Biochemist: The target is a bacterial isopropylmalate/homocitrate/citramalate synthase, or one domain of it: MKGVEIVKAYYNSFNQKDWQGMLDLLDENIRHESNQGDVRVGKEKFTAFLQKMDESYEETLTDMVFLAEETGTRVAVEFVVNGIYKKGEEGLPEAHGQTYVLPAGAFLEVKDGKITRVTTYYNLTLWIELVSK

The starting nanobody, numbered sequentially along its chain, is: QVQLQESGGGLVQAGGSLRLSCVASGRTDSVKVFVWFRQAPGKERKFVAAIEGNDISYAESVKGRFTISRDNAKNTVHLQMNSLKPEDTAVYYCHSIRNRIEGGYWGKGTQVTVSS

Predicted complex (target, then binder):
């Protein structure tokens, strides 16, 4: 399965809230990164991240465009996050169900039919503004 | 752990100016985004301005009147408030966020009162 097909399945699982479907596509040592500098390694930490995301946010990705180089091992994705801010955390703006529309993207690596890296990029300052109007 | 301390609030007549400061201390290398919020009595905290590196944004109600800036050498963020209006009366909070999952930090706030 080419890397683009694996990455499409990954984000389709996200949109269906099929967390196990996402995890099944990941390498055991998945490297999960963000443009804020966070790094999480391994499925255990990725599972914890998904649990917190599910508790705090309800997000659906739209307008997805998938790009890959010729070998299909490096994939880029553009998308729009359509979200609901459900539950806050200490030190975050208060959550009261506000909605947001946030441009985002990701860079992924795929090896041996598994995703080995996901680096997600979004404008955190814009998210703060959108949920704090 | 990061601590944020605001200063520079006070009483000012409409049309006047104030400069707020927020000094960050502790593990400040773990935070990159600084935000000013304000809270009028009985209201929720509202976004005023944010800075991350050279990326700056403002609430529409303050554009052209307020300027956010950062002195990285002193770990200090400023809010220059010009052409103040009575509706700018609020407690102003300095805020910094680590990420959307692990949370962030709030200062104790500084009162700004704009009289007619």
């Amino acid at each position: 399965m080419k890397g683009v097909e694996i990455v499409k399945a990954y984000y389709n699982s996200f949109n269906q809230k099929d967390w196990q479907g996402m995890l099944d596509l990941l390498d055991e040592n998945i490297r999960h990164e963000s443009n804020q500098g966070d790094v999480r390694v391994g499925k255990e930490k990725f599972t914890a991240f998904l649990q917190k995301m599910d508790e705090s946010y309800e997000e659906t990705l739209t307008d997805m465009v998938f790009l890959a180089e010729e070998t299909g091992t490096r994939v880029a994705v553009e998308f729009v996050v359509n979200g609901i801010y459900k539950k806050g955390e200490e030190g975050l703006p208060e959550a009261h169900g506000q909605t947001y529309v946030l441009p985002a993207g990701a860079f992924l690596e795929v090896k041996d039919g598994k995703i080995t890296r996901v680096t997600t990029y979004y404008n955190l300052t814009l998210w703060i503004e959108l949920v704090s109007k | 752990q990061v601590q944020l301390q605001e200063s520079g609030g006070g009483l000012v007549q409409a049309g006047g100016s104030l400069r707020l400061s927020c000094v960050a201390s502790g593990r400040t290398d773990s935070v990159k985004v600084f935000v000013w919020f304000r809270q009028a009595p009985g209201k929720e905290r509202k976004f005023v301005a944010a800075i991350e590196g050279n990326d700056i944004s403002y609430a529409e109600s303050v554009k052209g009147r307020f300027t956010i800036s950062r002195d990285n050498a002193k770990n200090t963020v400023h809010l220059q408030m010009n052409s103040l209006k009575p509706e700018d009366t609020a407690v102003y909070y300095c805020h910094s966020i680590r990420n959307r999952i692990e949370g962030g930090y709030w200062g104790k706030g500084t009162q700004v009162t704009v009289s007619s």

Structural biologist: The structures and outcomes here are all computed predictions, with no binding measurements behind them.

Biochemist: With aspartate in place of Glu52 in the binder's CDR2, is binding stronger or weaker?

Structural biologist: Neither; it's predicted to be about on par. Both acids only graze the target's Thr125, so shortening the side chain probably matters little. The starting design remains our template.

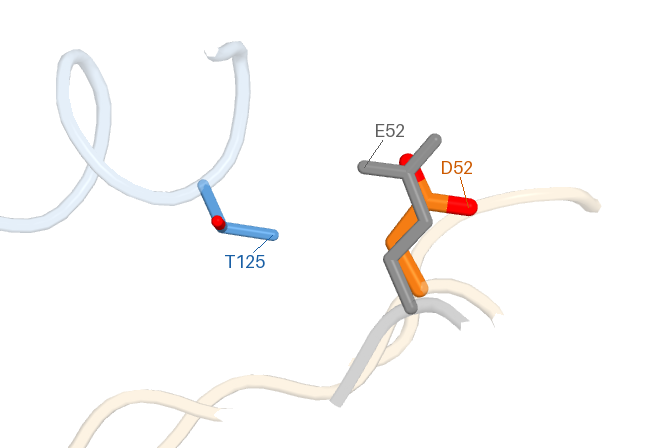
Aspartate in place of Glu52 near target Thr125, with the old side chain gray, the new one orange and the target blue. Here and below, any dashes link polar atoms that lie close in one sampled model; the description keeps to bonds found in a majority of the models.

Biochemist: Where does glycine in place of Asn54, also in CDR2, fall: stronger, weaker or unchanged?

Structural biologist: Stronger, in the prediction, and it becomes the template. Neither residue makes lasting contact with the target. Glycine may let the loop bend more comfortably. Elsewhere, the target's Glu94 gains a salt bridge with binder Arg45 and is no longer near the like-charged binder Glu44.

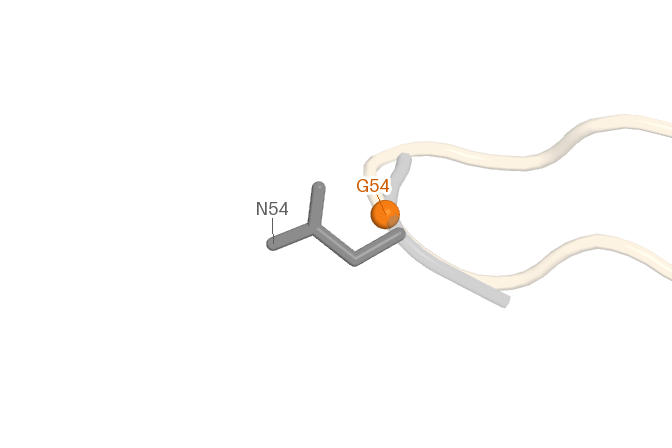
Glycine in place of Asn54, with no target residue near enough to draw.

Biochemist: Which way do aspartate in place of Arg100 and methionine in place of Ile101, together in CDR3, push binding?

Structural biologist: Sharply downward, as modelled. Arg100 forms a salt bridge with the target's Glu59 and lies against its Tyr57, Tyr122, Leu124 and Trp127, while Ile101 meets its Phe49, Lys52 and Met53. The variant has no reliable pose, and this step can't divide the blame.

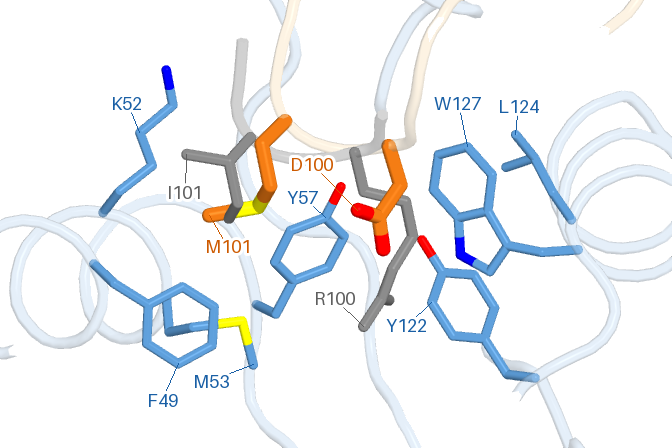
Aspartate in place of Arg100 and methionine in place of Ile101, with target Phe49, Met53, Tyr57 and Trp127.

Biochemist: Does phenylalanine in place of Ile101 strengthen binding?

Structural biologist: No, predicted binding weakens. The ring keeps isoleucine's partners and also reaches the target's Tyr57, but framework contacts with target Glu94, Ile128 and Lys133 are lost. The extra bulk may nudge the whole nanobody, so Ile101 stays.

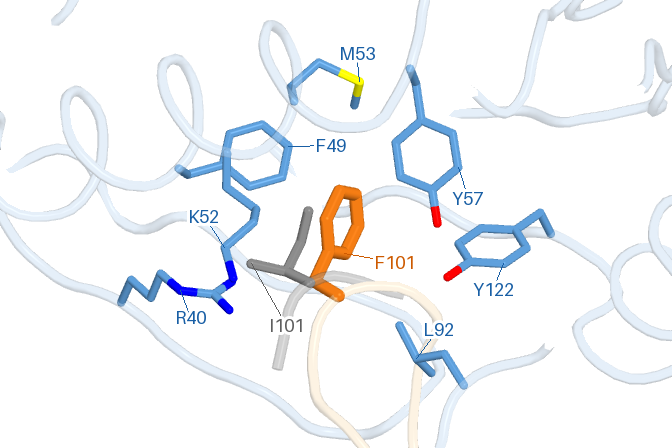
Phenylalanine in place of Ile101, with target Phe49, Lys52, Met53 and Tyr57.

Biochemist: Is arginine in place of Ser57, in CDR2, an upgrade?

Structural biologist: It's a sideways move in predicted binding, so the template keeps serine. Serine just brushes the target's Thr125 and Glu129; arginine lies along Thr125 and Leu126 and forms a salt bridge with Glu129. Binder Glu52 loses a hydrogen bond to Thr125, perhaps offsetting the gain.

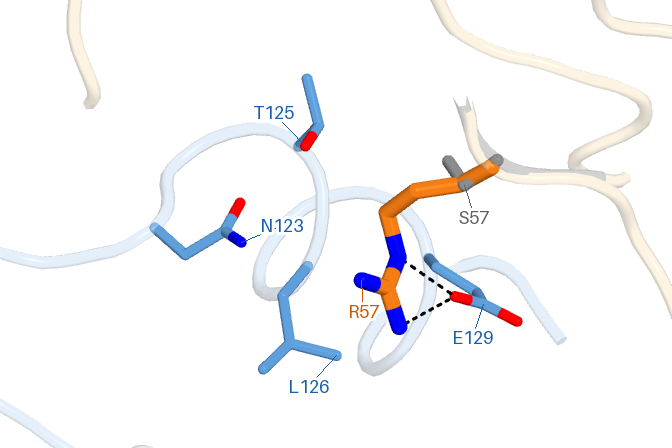
Arginine in place of Ser57, with target Thr125, Leu126 and Glu129.

Biochemist: Does methionine in place of Ile97, in CDR3, make a stronger or weaker binder?

Structural biologist: A stronger one, by prediction, and it joins the template. Isoleucine rests against the target's Leu92, Leu124 and Ile128. Methionine keeps those and reaches Trp127, suggesting that a longer, flexible chain fits this hydrophobic patch better.

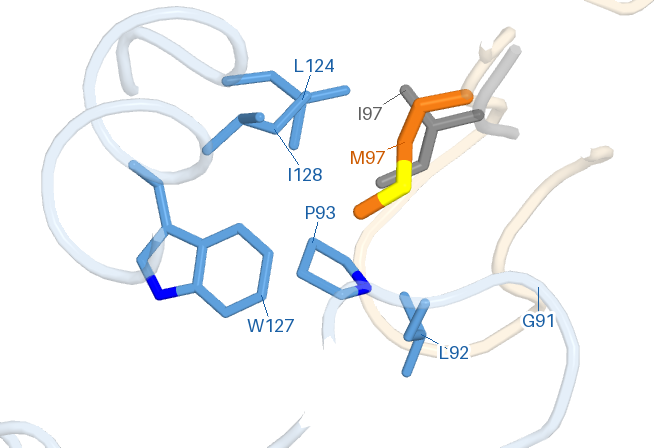
Methionine in place of Ile97, with target Leu92, Leu124, Trp127 and Ile128.

Biochemist: How would you classify lysine in place of Tyr105, at the end of CDR3?

Structural biologist: As a far weaker predicted binder. Tyrosine only skims the target's Gly91 and lysine has no persistent partner, so direct contacts don't explain it. Binder Phe37 slips off target Ile128 and Ser132, hinting that the tyrosine supports the binding geometry.

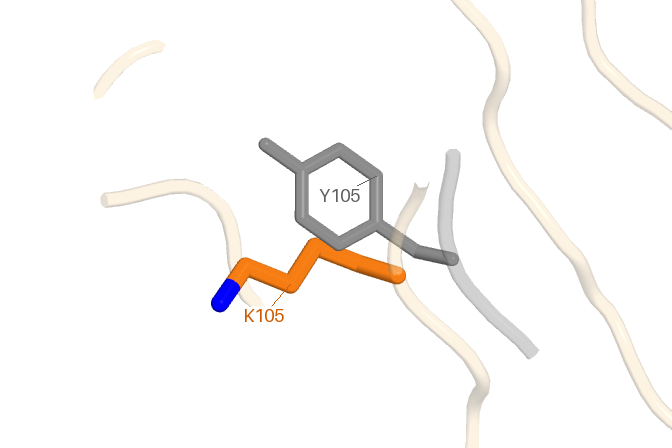
Lysine in place of Tyr105, with no target residue within drawing range.

Biochemist: In which direction does threonine in place of Ser57 move binding?

Structural biologist: Nowhere much, according to the model. Threonine turns serine's glancing contacts into a hydrogen bond with the target's Thr125 and packing against Glu129, apparently too little to matter. The template stands.

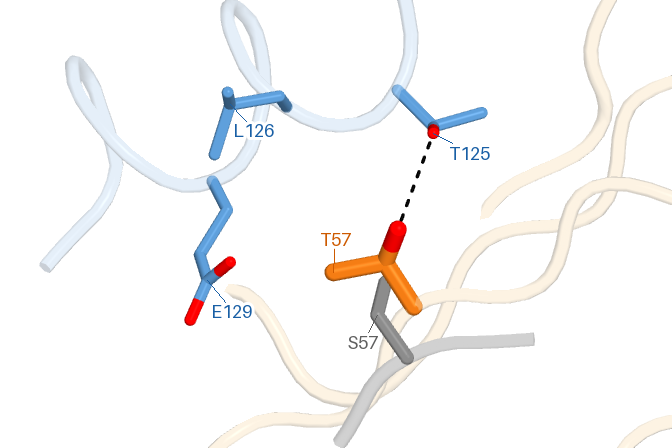
Threonine in place of Ser57, with target Thr125, Leu126 and Glu129.

Biochemist: Does phenylalanine in place of Arg100 tighten binding?

Structural biologist: No, computed binding is much weaker. The ring still lies against the target's Tyr57, Tyr122 and Trp127, and adds Met53. But it can't reproduce arginine's salt bridge to target Glu59 or hydrogen bond to target Tyr100. Packing alone seems insufficient here.

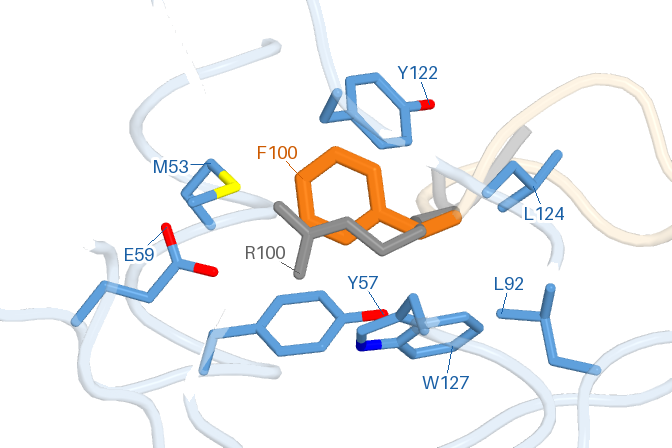
Phenylalanine in place of Arg100, with target Tyr57, Glu59, Tyr122 and Trp127.

Biochemist: Is isoleucine in place of Tyr58, in CDR2, an improvement on the template?

Structural biologist: No, the prediction is level, and tyrosine stays. Either residue makes only marginal contact with the target's Glu129, so the ring probably contributes little there.

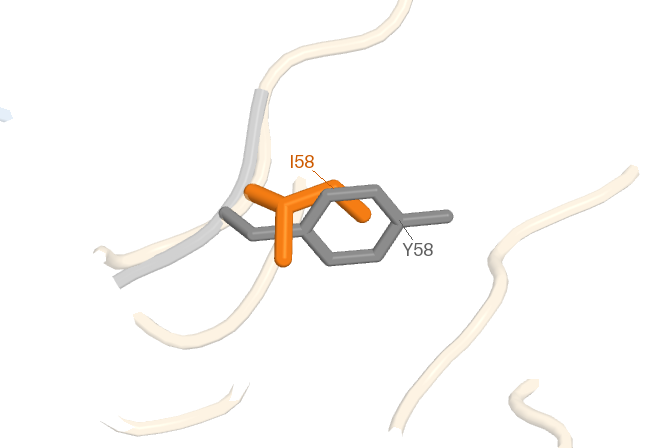
Isoleucine in place of Tyr58, with no target residue close enough to show.

Biochemist: Is binding stronger or weaker with arginine in place of Asn99, in CDR3?

Structural biologist: Much weaker, as predicted. Asparagine sits lightly against the target's Asp38, Leu92 and Leu124. Arginine gains a salt bridge with Asp38 but comes near the target's positive Arg40, and binder Ile101 loses touch with target Lys52. Repulsion and crowding may outweigh the new pairing.

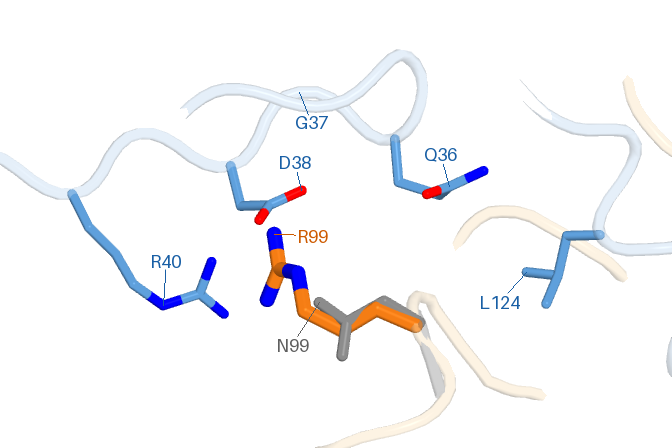
Arginine in place of Asn99, with target Asp38, Arg40 and Leu124.

Biochemist: Take arginine in place of Ser57 with isoleucine in place of Gly103, in CDR3. Stronger, weaker or unchanged?

Structural biologist: Predicted stronger, and both enter the template. Arginine again reaches the target's Thr125, Leu126 and Glu129. Where glycine only grazed target Leu92, isoleucine rests on Glu90. Binder Asp55 also gains a hydrogen bond to Thr125. Arginine alone was neutral on an earlier template, but isoleucine isn't tested alone, so the credit belongs to the pair.

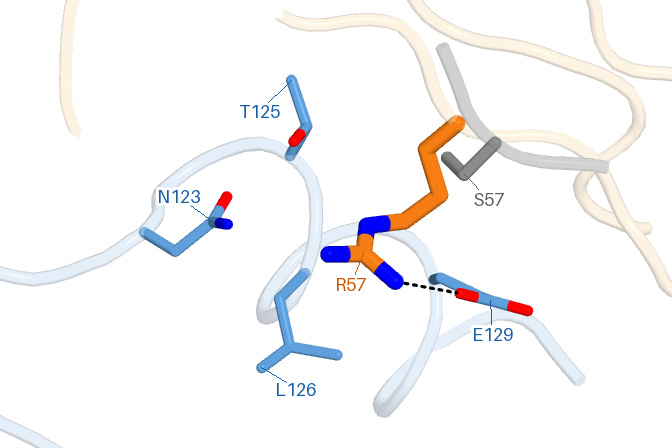
Arginine in place of Ser57, one of this step's replacements, with target Thr125, Leu126 and Glu129.

Biochemist: Which way does binding go with aspartate in place of Arg100 by itself?

Structural biologist: Steeply down, in the model. Arginine's contacts with the target's aromatic residues and Glu59 vanish, and aspartate ends up against target Ser34 in a shifted pose. A short acid presumably can't span that site and would be repelled by Glu59.

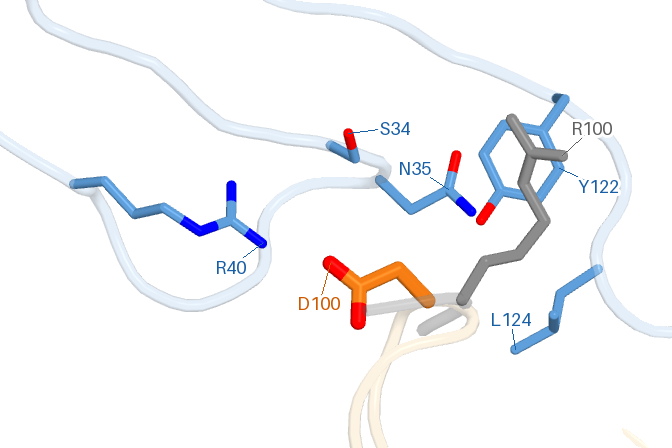
Aspartate in place of Arg100, with the old binder overlaid on the new pose, near target Ser34, Asn35 and Arg40.

Biochemist: Do tryptophan in place of Lys32, in CDR1, and glutamate in place of Arg98, in CDR3, strengthen binding?

Structural biologist: No, it's expected to be far weaker. Lysine leans on the target's Gln36, whereas tryptophan finds no stable contact. Glutamate turns a salt bridge with target Asp38 into a meeting of like charges, and binder Asn99 loses its hydrogen bond there. The charge reversal is a plausible cause, though neither replacement is isolated.

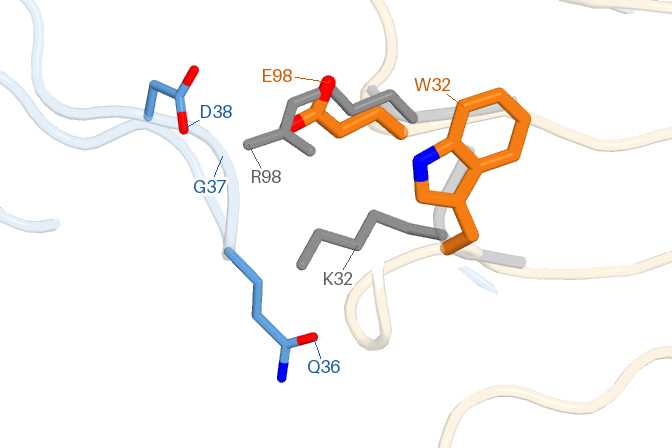
Tryptophan in place of Lys32 and glutamate in place of Arg98, with target Gln36, Gly37 and Asp38.

Biochemist: Are asparagine in place of Arg57 and methionine in place of Arg100 an upgrade?

Structural biologist: They're a predicted downgrade. Asparagine hydrogen-bonds to the target's Thr125 and Glu129 but gives up the salt bridge. Methionine preserves the aromatic packing but loses the links to target Glu59 and Tyr100. Either change could contribute, and both arginines stay.

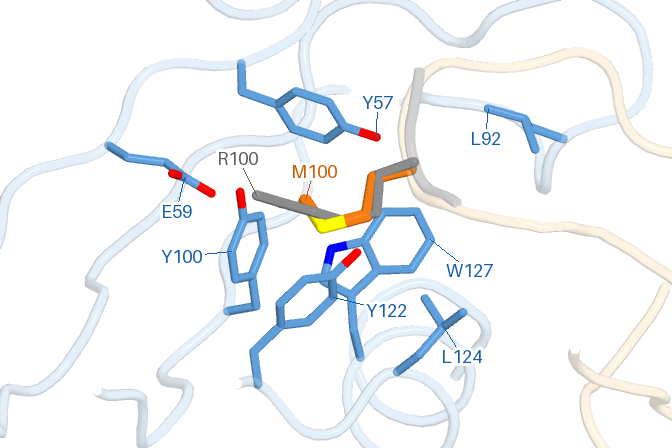
Methionine in place of Arg100, one of this step's replacements, with target Tyr57, Glu59, Tyr100 and Trp127.

Biochemist: Is serine in place of Asp55, in CDR2, stronger or weaker than the template?

Structural biologist: About equal, by prediction, so aspartate stays. Both hydrogen-bond to the target's Thr125, which suggests the charge is dispensable.

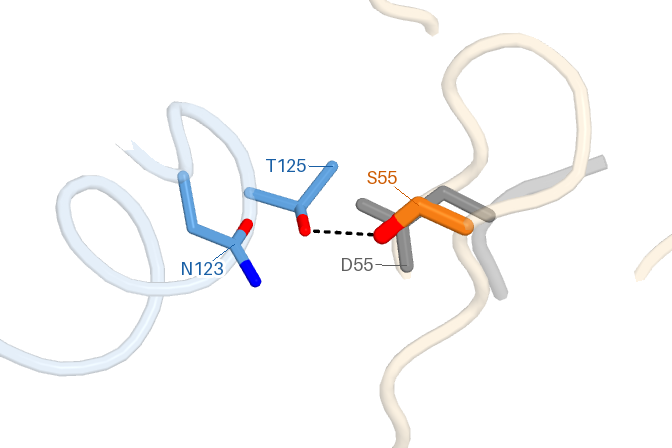
Serine in place of Asp55, with target Asn123 and Thr125.

Biochemist: Which design comes out best overall?

Structural biologist: The template carrying Gly54, Arg57, Met97 and Ile103. It's predicted to bind far better than the starting design, with a confidently modelled interface: QVQLQESGGGLVQAGGSLRLSCVASGRTDSVKVFVWFRQAPGKERKFVAAIEGGDIRYAESVKGRFTISRDNAKNTVHLQMNSLKPEDTAVYYCHSMRNRIEIGYWGKGTQVTVSS

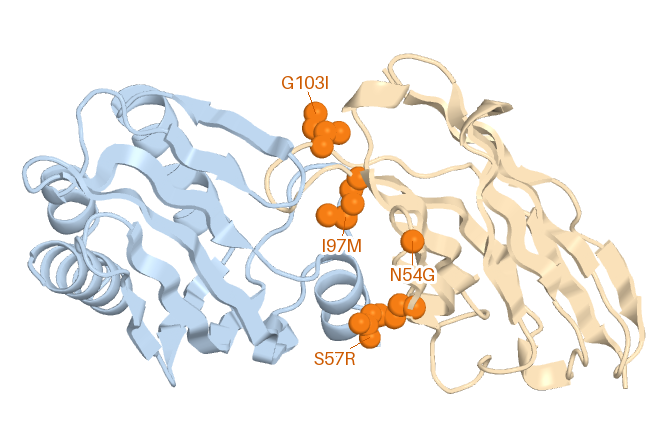
The final complex, with the target pale blue, the binder pale orange and the side chains changed from the start as orange spheres.

Biochemist: So what does this target want from a binder?

Structural biologist: The predictions favor arginine at binder position 100, lying against the target's aromatic residues and pairing with its Glu59. They favor isoleucine at 101 against target Phe49 and Met53, and methionine at 97 near Leu92 and Ile128. Binder Phe37 and Phe47 also cover Ile128, while binder Arg98, Glu102 and Arg45 complement the target's Asp38, Arg40 and Glu94, though these roles rest mainly on modelled contacts. Glycine suits binder position 54, and Arg57 with Ile103 helps as a pair.

They argue against an acid or a purely hydrophobic residue at binder position 100, phenylalanine at 101, arginine at 99, lysine at 105 and probably an acid at 98. Positions 52, 55 and 58 tolerate the replacements tried, without predicted gain.